Designing a nanobody against a helical face of a DUF357 protein

The target, a DUF357 domain-containing protein from a Micrarchaeota archaeon, posed a mixed chemical problem. Its helices presented aromatic and small nonpolar side chains among lysines and acids, so a binder had to cover the greasy surface without burying charges unpaired. All structures and binding outcomes described here were computed, not measured.

Target sequence: MQKSRAEKSLKKLYSRIDDSKSLGHHSRYPDVFNLAMQYAGDAAYYFKKEDYFSSFGCSDYAYGLLDALLILEGKKGDFPE

Starting nanobody: QVQLQESGGGLVQAGDSLRLSCAASGRTFSISEMGWFRQAPGKEREFVAGIDWFGIITHYADFVKGRFTISRDNVKNTVYLQMNSLKPEDTAVYYCAAAREFSFELTAETVDYWGQGTQVTVSS

Co-folded model of the target and the binder:
Amino acid sequence: MQKSRAEKSLKKLYSRIDDSKSLGHHSRYPDVFNLAMQYAGDAAYYFKKEDYFSSFGCSDYAYGLLDALLILEGKKGDFPE
Amino acid sequence: QVQLQESGGGLVQAGDSLRLSCAASGRTFSISEMGWFRQAPGKEREFVAGIDWFGIITHYADFVKGRFTISRDNVKNTVYLQMNSLKPEDTAVYYCAAAREFSFELTAETVDYWGQGTQVTVSS
């Protein structure tokens, strides 16, 4: 169950990273984008270590950071989960 | 658009090692997963190995188990396949593959970009 939740969270995160890249968020909001990328790397690291609880936590935090950028620009509904 | 260029193929003997490289160019920032597929004459293209954008999460086909290692150099935008203990059954054209989405289960249907292929021939 924990592995499955972590896998789903990582898939969603990578999809949201692609959304943010396509909108240029890495250039317009570098501090937030880079922080999200740090947590995404941590999520992948913990997933490889089979620490699915930590992986899930890092992944959800990174996702939320990027989701906030979509909300700020009024684009939340333009990108499917 | 992304371009993939494989290198490192060749003719080797059973038991030898070979290292394949795949250099990505173009809009590589959009790539979330890269990997290798192979195709022997008369057979369907089959998954060999995959790796995520960070170079951390790796996946291998069952037939590879323990013999091949995928890795990524993020500075060079290059993915490697280290192939050890090669068998004649590994003879195939090896294709570099890239996908914009990460799926844990890289398949021919999820691949967005293909390389032209590099021949690996393992003689008995």
């Amino acid at each position: 169950m924990q592995k499955s939740r972590a896998e789903k969270s990582l898939k969603k995160l990578y999809s949201r990273i692609d959304d943010s890249k396509s909108l240029g968020h890495h250039s317009r909001y570098p501090d937030v984008f880079n922080l999200a990328m740090q947590y995404a790397g941590d999520a992948a690291y913990y997933f490889k270590k089979e620490d699915y609880f930590s992986s899930f936590g890092c992944s959800d935090y990174a996702y939320g950071l990027l989701d906030a950028l979509l909300i700020l620009e009024g684009k939340k509904g333009d990108f499917p989960e | 658009q992304v371009q993939l260029q494989e290198s490192g193929g060749g003719l080797v003997q059973a038991g030898d090692s070979l290292r394949l490289s795949c250099a990505a160019s173009g809009r590589t920032f959009s790539i979330s997963e890269m990997g290798w597929f192979r195709q022997a004459p008369g057979k369907e293209r089959e998954f060999v190995a995959g790796i995520d954008w960070f170079g951390i999460i790796t996946h291998y086909a069952d037939f590879v188990k323990g013999r091949f290692t995928i890795s990524r150099d993020n500075v060079k935008n290059t993915v490697y396949l280290q192939m050890n203990s090669l068998k004649p059954e590994d003879t195939a054209v090896y294709y570099c593959a890239a996908a914009r989405e990460f799926s844990f289960e890289l398949t021919a249907e999820t691949v967005d970009y293909w390389g032209q292929g590099t021949q690996v021939t393992v003689s008995s």

Residues are numbered sequentially along each chain, without an antibody numbering scheme. Initially, the binder's CDR1 loop reached target Lys21, CDR2 lay across the target from Tyr14 to Lys48, and CDR3 met Tyr14 and a patch around Leu10. Each candidate was built on, and compared with, the best design so far, called the incumbent.

1. Swapping in F29S left the binder's predicted affinity about the same. In CDR1, Phe29 had rested against target Lys21, His26 and Phe33, with a backbone hydrogen bond to Lys21. The small serine only grazed Asp18 and Lys21, which suggested that the ring's contacts contributed little. The incumbent stayed.

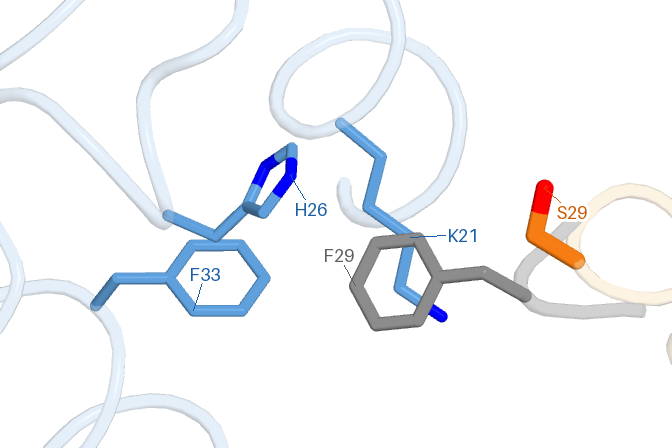
F29S beside target Lys21, His26 and Phe33, with the old side chain gray, the new one orange and target residues blue. The close-ups each come from a single predicted structure, whose polar contacts are dashed; only those that persist from model to model count as bonds in the text.

2. As for E105R, the binder ended up binding about as well as before in the model. Neither residue at this CDR3 position made lasting contact with the target, which probably explained the tolerance of a reversed charge. Binder Phe29 lost its contact with target Phe33 at no evident cost. The mutation was not kept.

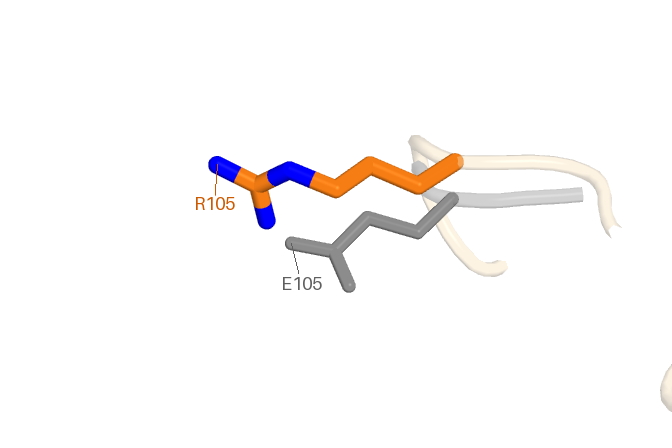
E105R, with no target residue close enough to be drawn.

3. The verdict on S32N was improved predicted binding. Ser32 in CDR1 had scarcely reached target Tyr14, whereas the longer asparagine lay against that ring and hydrogen-bonded to target Lys21. Its amide apparently suited this border between aromatic and charged surface. Binder Phe54 also gained contact with target Met37, although binder Glu101 came near the like-charged target Asp18. This candidate became the incumbent.

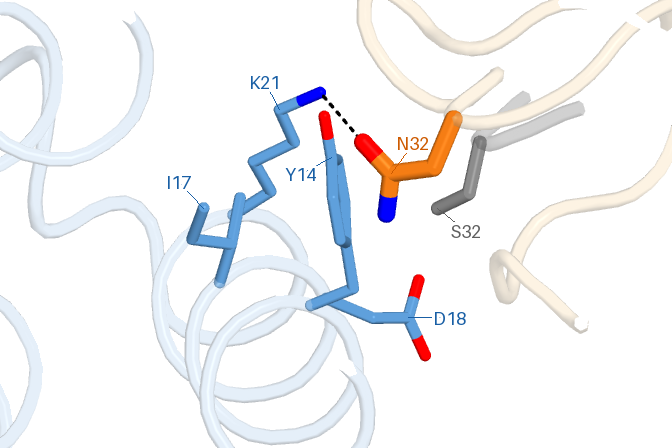
S32N with target Tyr14, Ile17, Asp18 and Lys21.

4. Swapping in D52N/F104V made the binder a far weaker predicted partner, with no reliable binding arrangement. Asp52 in CDR2 had both touched and hydrogen-bonded to target Tyr14, while Phe104 in CDR3 had covered target Glu7, Leu10, Lys11 and Phe47. Asparagine removed a charge and valine removed a broad ring, and either loss could have been responsible.

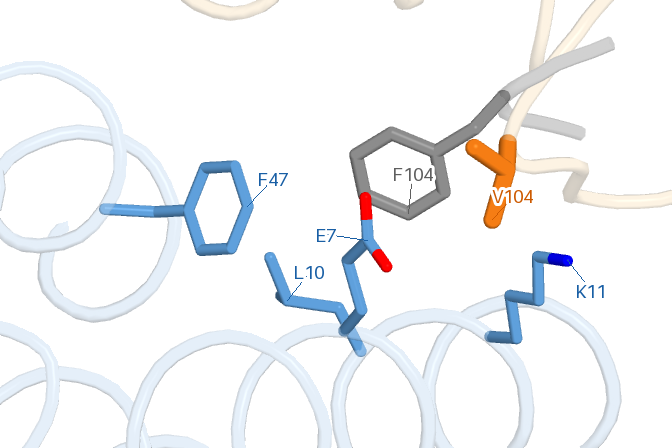
F104V laid onto the earlier pose, with target Glu7, Leu10, Lys11 and Phe47.

5. As for F29R/D52Y, the binder ended up with much worse computed binding and could not be placed with confidence. Arginine put a positive charge where Phe29 had met target Lys21, and tyrosine replaced the compact partner of target Tyr14 with a bulky ring. Repulsion and crowding were both plausible, but the pair did not separate them.

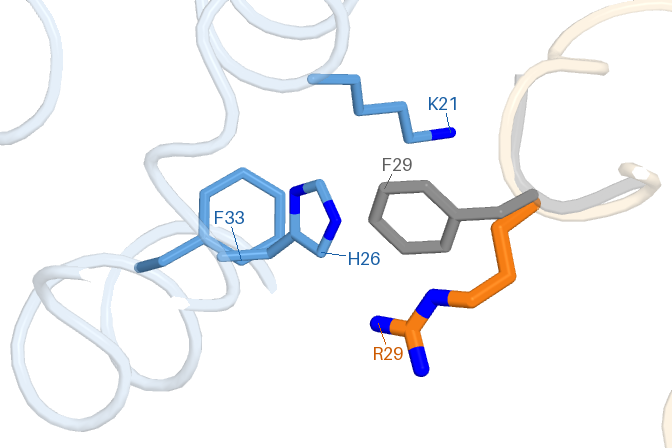
F29R laid onto the earlier pose, with target Lys21, His26 and Phe33.

6. The verdict on F29W was reduced predicted binding. Tryptophan kept the backbone hydrogen bond and contact with target Lys21, but traded His26 and Phe33 for Ser22. Binder Asn32 lost its hydrogen bond to Lys21, and relief of the Glu101 approach to target Asp18 evidently did not compensate. Since serine had been tolerated here, the larger ring probably did harm by disturbing its neighbors. Phe29 remained.

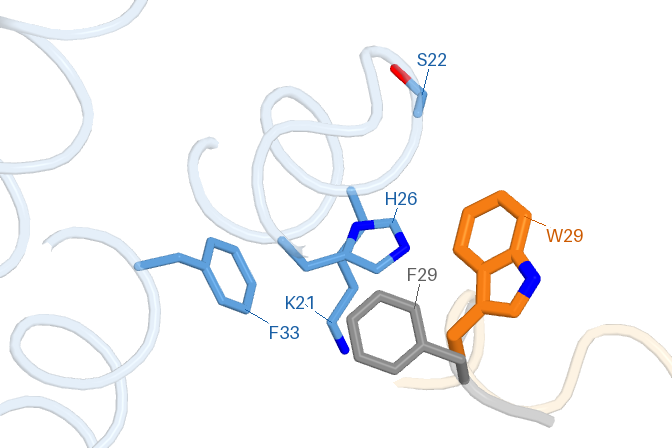
F29W with target Lys21, Ser22, His26 and Phe33.

7. Swapping in D52F/F104W left a much weaker binder by prediction, without a dependable pose. Phenylalanine could not reproduce the side-chain hydrogen bond from Asp52 to target Tyr14, and tryptophan demanded more room beside target Leu10 and Phe47. The cost of each mutation could not be assigned.

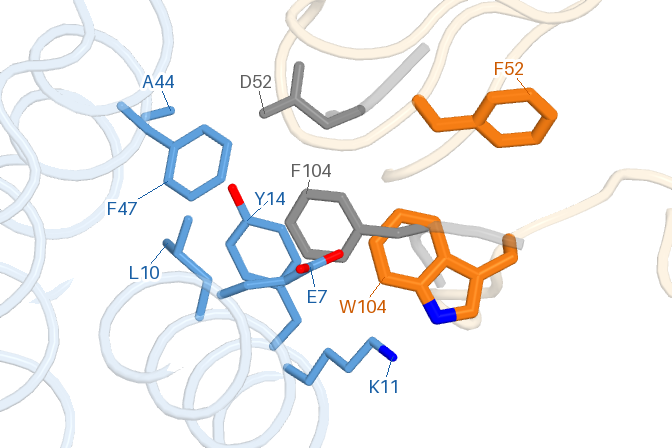
D52F/F104W with target Glu7, Leu10, Lys11, Tyr14, Ala44 and Phe47.

8. As for I56L/V111I, the binder ended up binding far better in the model. Leu56 in CDR2 touched the same target residues as isoleucine had, Ala44, Tyr45 and Lys48, and position 111 in CDR3 had no steady target contact before or after. The gains appeared elsewhere: binder Trp53 settled against target Tyr14, and binder Arg100 lay against target Asp18 and formed a salt bridge, while Phe104 lost contact with target Lys11. The altered branching and bulk may have adjusted the loops, though neither mutation could be credited alone. Both were carried forward in the new incumbent.

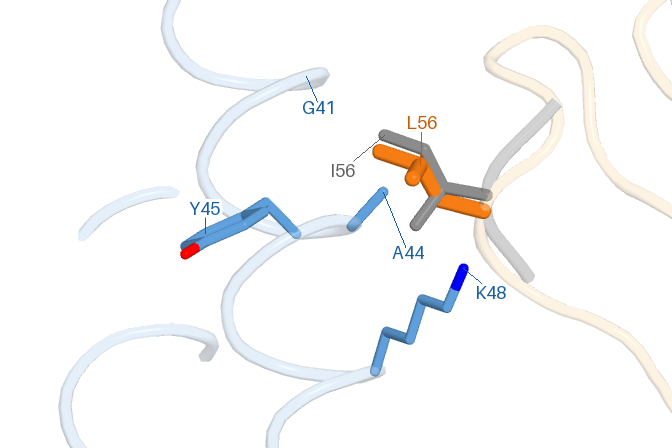
I56L with target Gly41, Ala44, Tyr45 and Lys48.

9. The verdict on F102Y/F104Y was sharply reduced predicted binding, with no trustworthy placement. In CDR3, Phe102 had leaned on target Tyr14, and Phe104 on Glu7, Leu10 and Phe47. Each mutation added only a hydroxyl, but that group needs space and a hydrogen-bond partner, which one or both positions may have lacked.

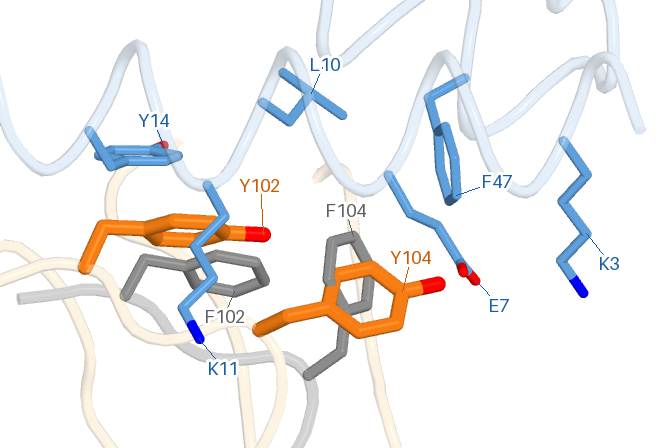
F102Y/F104Y laid onto the earlier pose, with target Lys3, Glu7, Leu10, Lys11, Tyr14 and Phe47.

10. Swapping in N32K/I57L greatly weakened predicted binding and left the pose uncertain. Lysine replaced the amide that had hydrogen-bonded to target Lys21 with a potentially repulsive charge. Leucine reshaped a CDR2 side chain that had fitted against target Leu10, Ala44 and Phe47. The charge was an obvious suspect, but it was not tested alone.

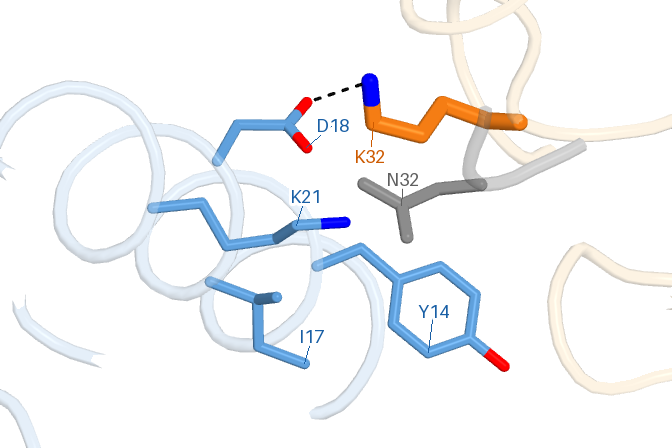
N32K with target Tyr14, Ile17, Asp18 and Lys21.

11. As for D52S, the binder ended up far worse in computed binding, with no convincing pose. This single mutation isolated the importance of Asp52. Serine was shorter and uncharged, and probably could not maintain the hydrogen bond to target Tyr14. A need for a well-placed carboxylate also fitted the earlier candidates carrying asparagine, tyrosine or phenylalanine here.

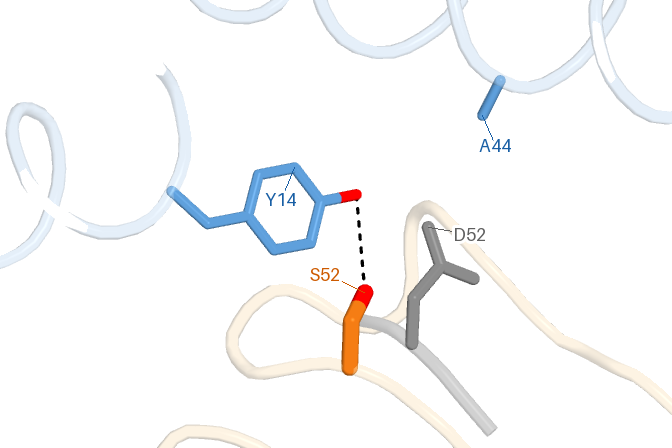
D52S with target Tyr14 and Ala44.

12. The verdict on S30E/F102A was greatly reduced predicted binding. Ser30 in CDR1 had brushed target Asp18 and Lys21, whereas glutamate made no steady contact. Ala102 still touched target Tyr14, but with only a methyl group. Binder Phe104 picked up Lys11 and Tyr14, while Asn32 and Trp53 lost their packing on Tyr14, and Arg100 its packing on target Asp18. The cluster around Tyr14 seemed to loosen, perhaps for want of the ring, though the added acid could also have contributed.

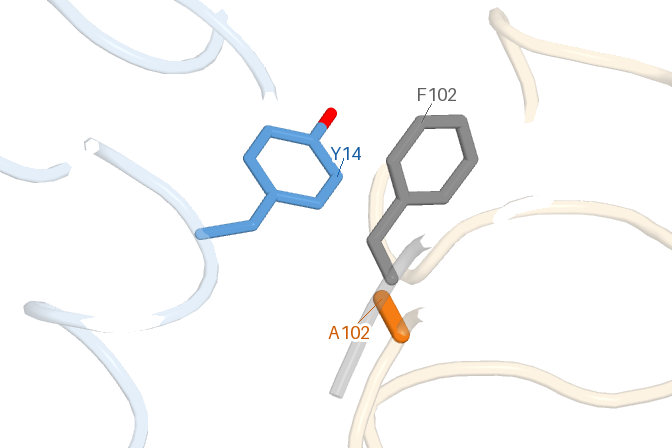
F102A with target Tyr14.

13. Swapping in F54Y/F102Y produced a far weaker predicted binder that could not be positioned reliably. Phe54 in CDR2 had lain over target Tyr14, Met37, Ala40 and Gly41, a largely nonpolar surface with little to offer a hydroxyl. Because F102Y again altered another neighbor of Tyr14, neither mutation could be blamed individually.

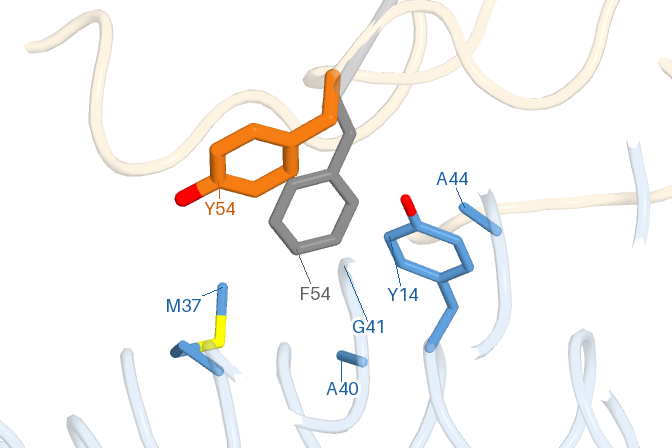
F54Y laid onto the earlier pose, with target Tyr14, Met37, Ala40, Gly41 and Ala44.

14. As for F104H, the binder ended up binding much worse in the model, and no credible pose emerged. Histidine kept an aromatic ring but was smaller and more polar than the phenylalanine that had covered target Glu7, Leu10 and Phe47. Consistent with the earlier valine, tryptophan and tyrosine candidates, this patch appeared to require both the size and the nonpolar character of phenylalanine.

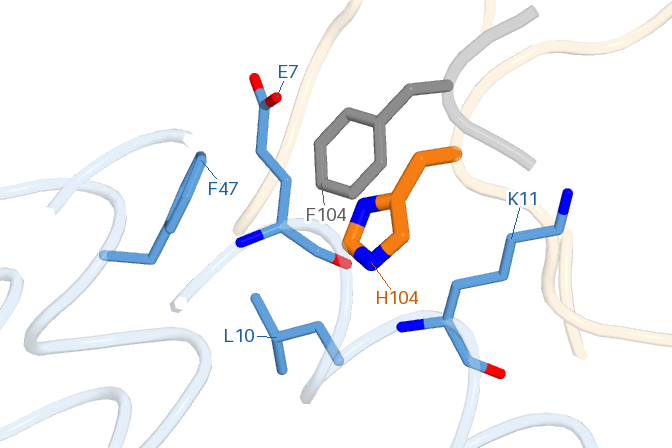
F104H laid onto the earlier pose, with target Glu7, Leu10, Lys11 and Phe47.

15. The verdict on D52Y/F54L was a steep fall in predicted binding, with the binder's placement unresolved. The pair removed the carboxylate bonded to target Tyr14 and the flat ring over target Ala40 and Gly41. Losing Asp52 had already been enough on its own, so little could be learned about Leu54.

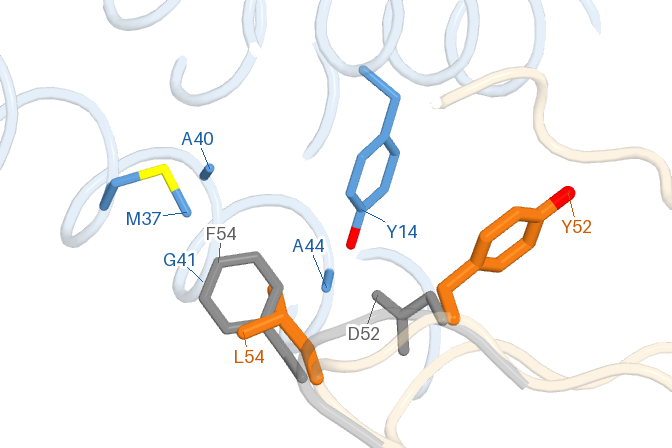
D52Y/F54L laid onto the earlier pose, with target Tyr14, Met37, Ala40, Gly41 and Ala44.

16. Swapping in F29L/L56W left the binder far weaker by prediction, and bound in a different pose. Leu29 abandoned target Lys21, His26 and Phe33 for Lys48, to which its backbone hydrogen-bonded. Trp56 left target Ala44, Tyr45 and Lys48 for Glu7, Leu10, Lys11 and Tyr14. Tryptophan may have been too large for the original seat, though its effect was not isolated. The incumbent stayed.

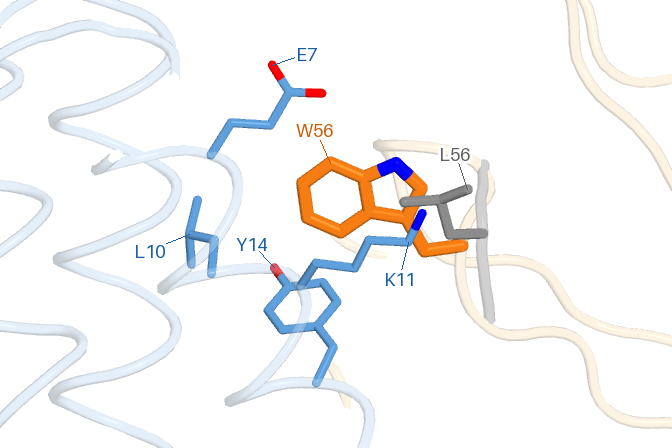
L56W with target Glu7, Leu10, Lys11 and Tyr14, the old binder laid onto the new pose.

The best design overall was candidate 8, carrying S32N/I56L/V111I. It was predicted to bind far better than the starting nanobody, with moderate confidence in the modelled interface.

Final sequence: QVQLQESGGGLVQAGDSLRLSCAASGRTFSINEMGWFRQAPGKEREFVAGIDWFGLITHYADFVKGRFTISRDNVKNTVYLQMNSLKPEDTAVYYCAAAREFSFELTAETIDYWGQGTQVTVSS

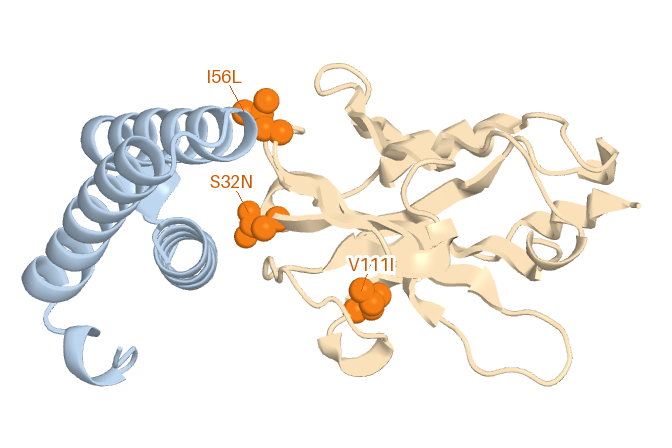
The final complex, with the target pale blue, the binder pale orange and the side chains that differ from the start as orange spheres.

The predictions favored a binder that surrounded target Tyr14, with Asp52 hydrogen-bonding to it and Asn32, Trp53, Phe54 and Phe102 enclosing its ring. Single mutations gave the clearest support to a carboxylate at binder position 52, phenylalanine at 104 against target Leu10 and Phe47, and a neutral amide at 32 reaching target Lys21. The best model also had aliphatic Leu56 and Ile57 around target Ala44, Ile111 away from the interface, and Arg100 pairing with target Asp18 and hydrogen-bonding to Ser22. Serine at 29 and arginine at 105 were tolerated without benefit. The predictions argued against replacing Asp52 or Phe104 and against tryptophan at 29. Less certainly, because the evidence came from paired mutations, they disfavored hydroxyls or smaller side chains at 54 and 102, lysine at 32 and a bulky ring at 56.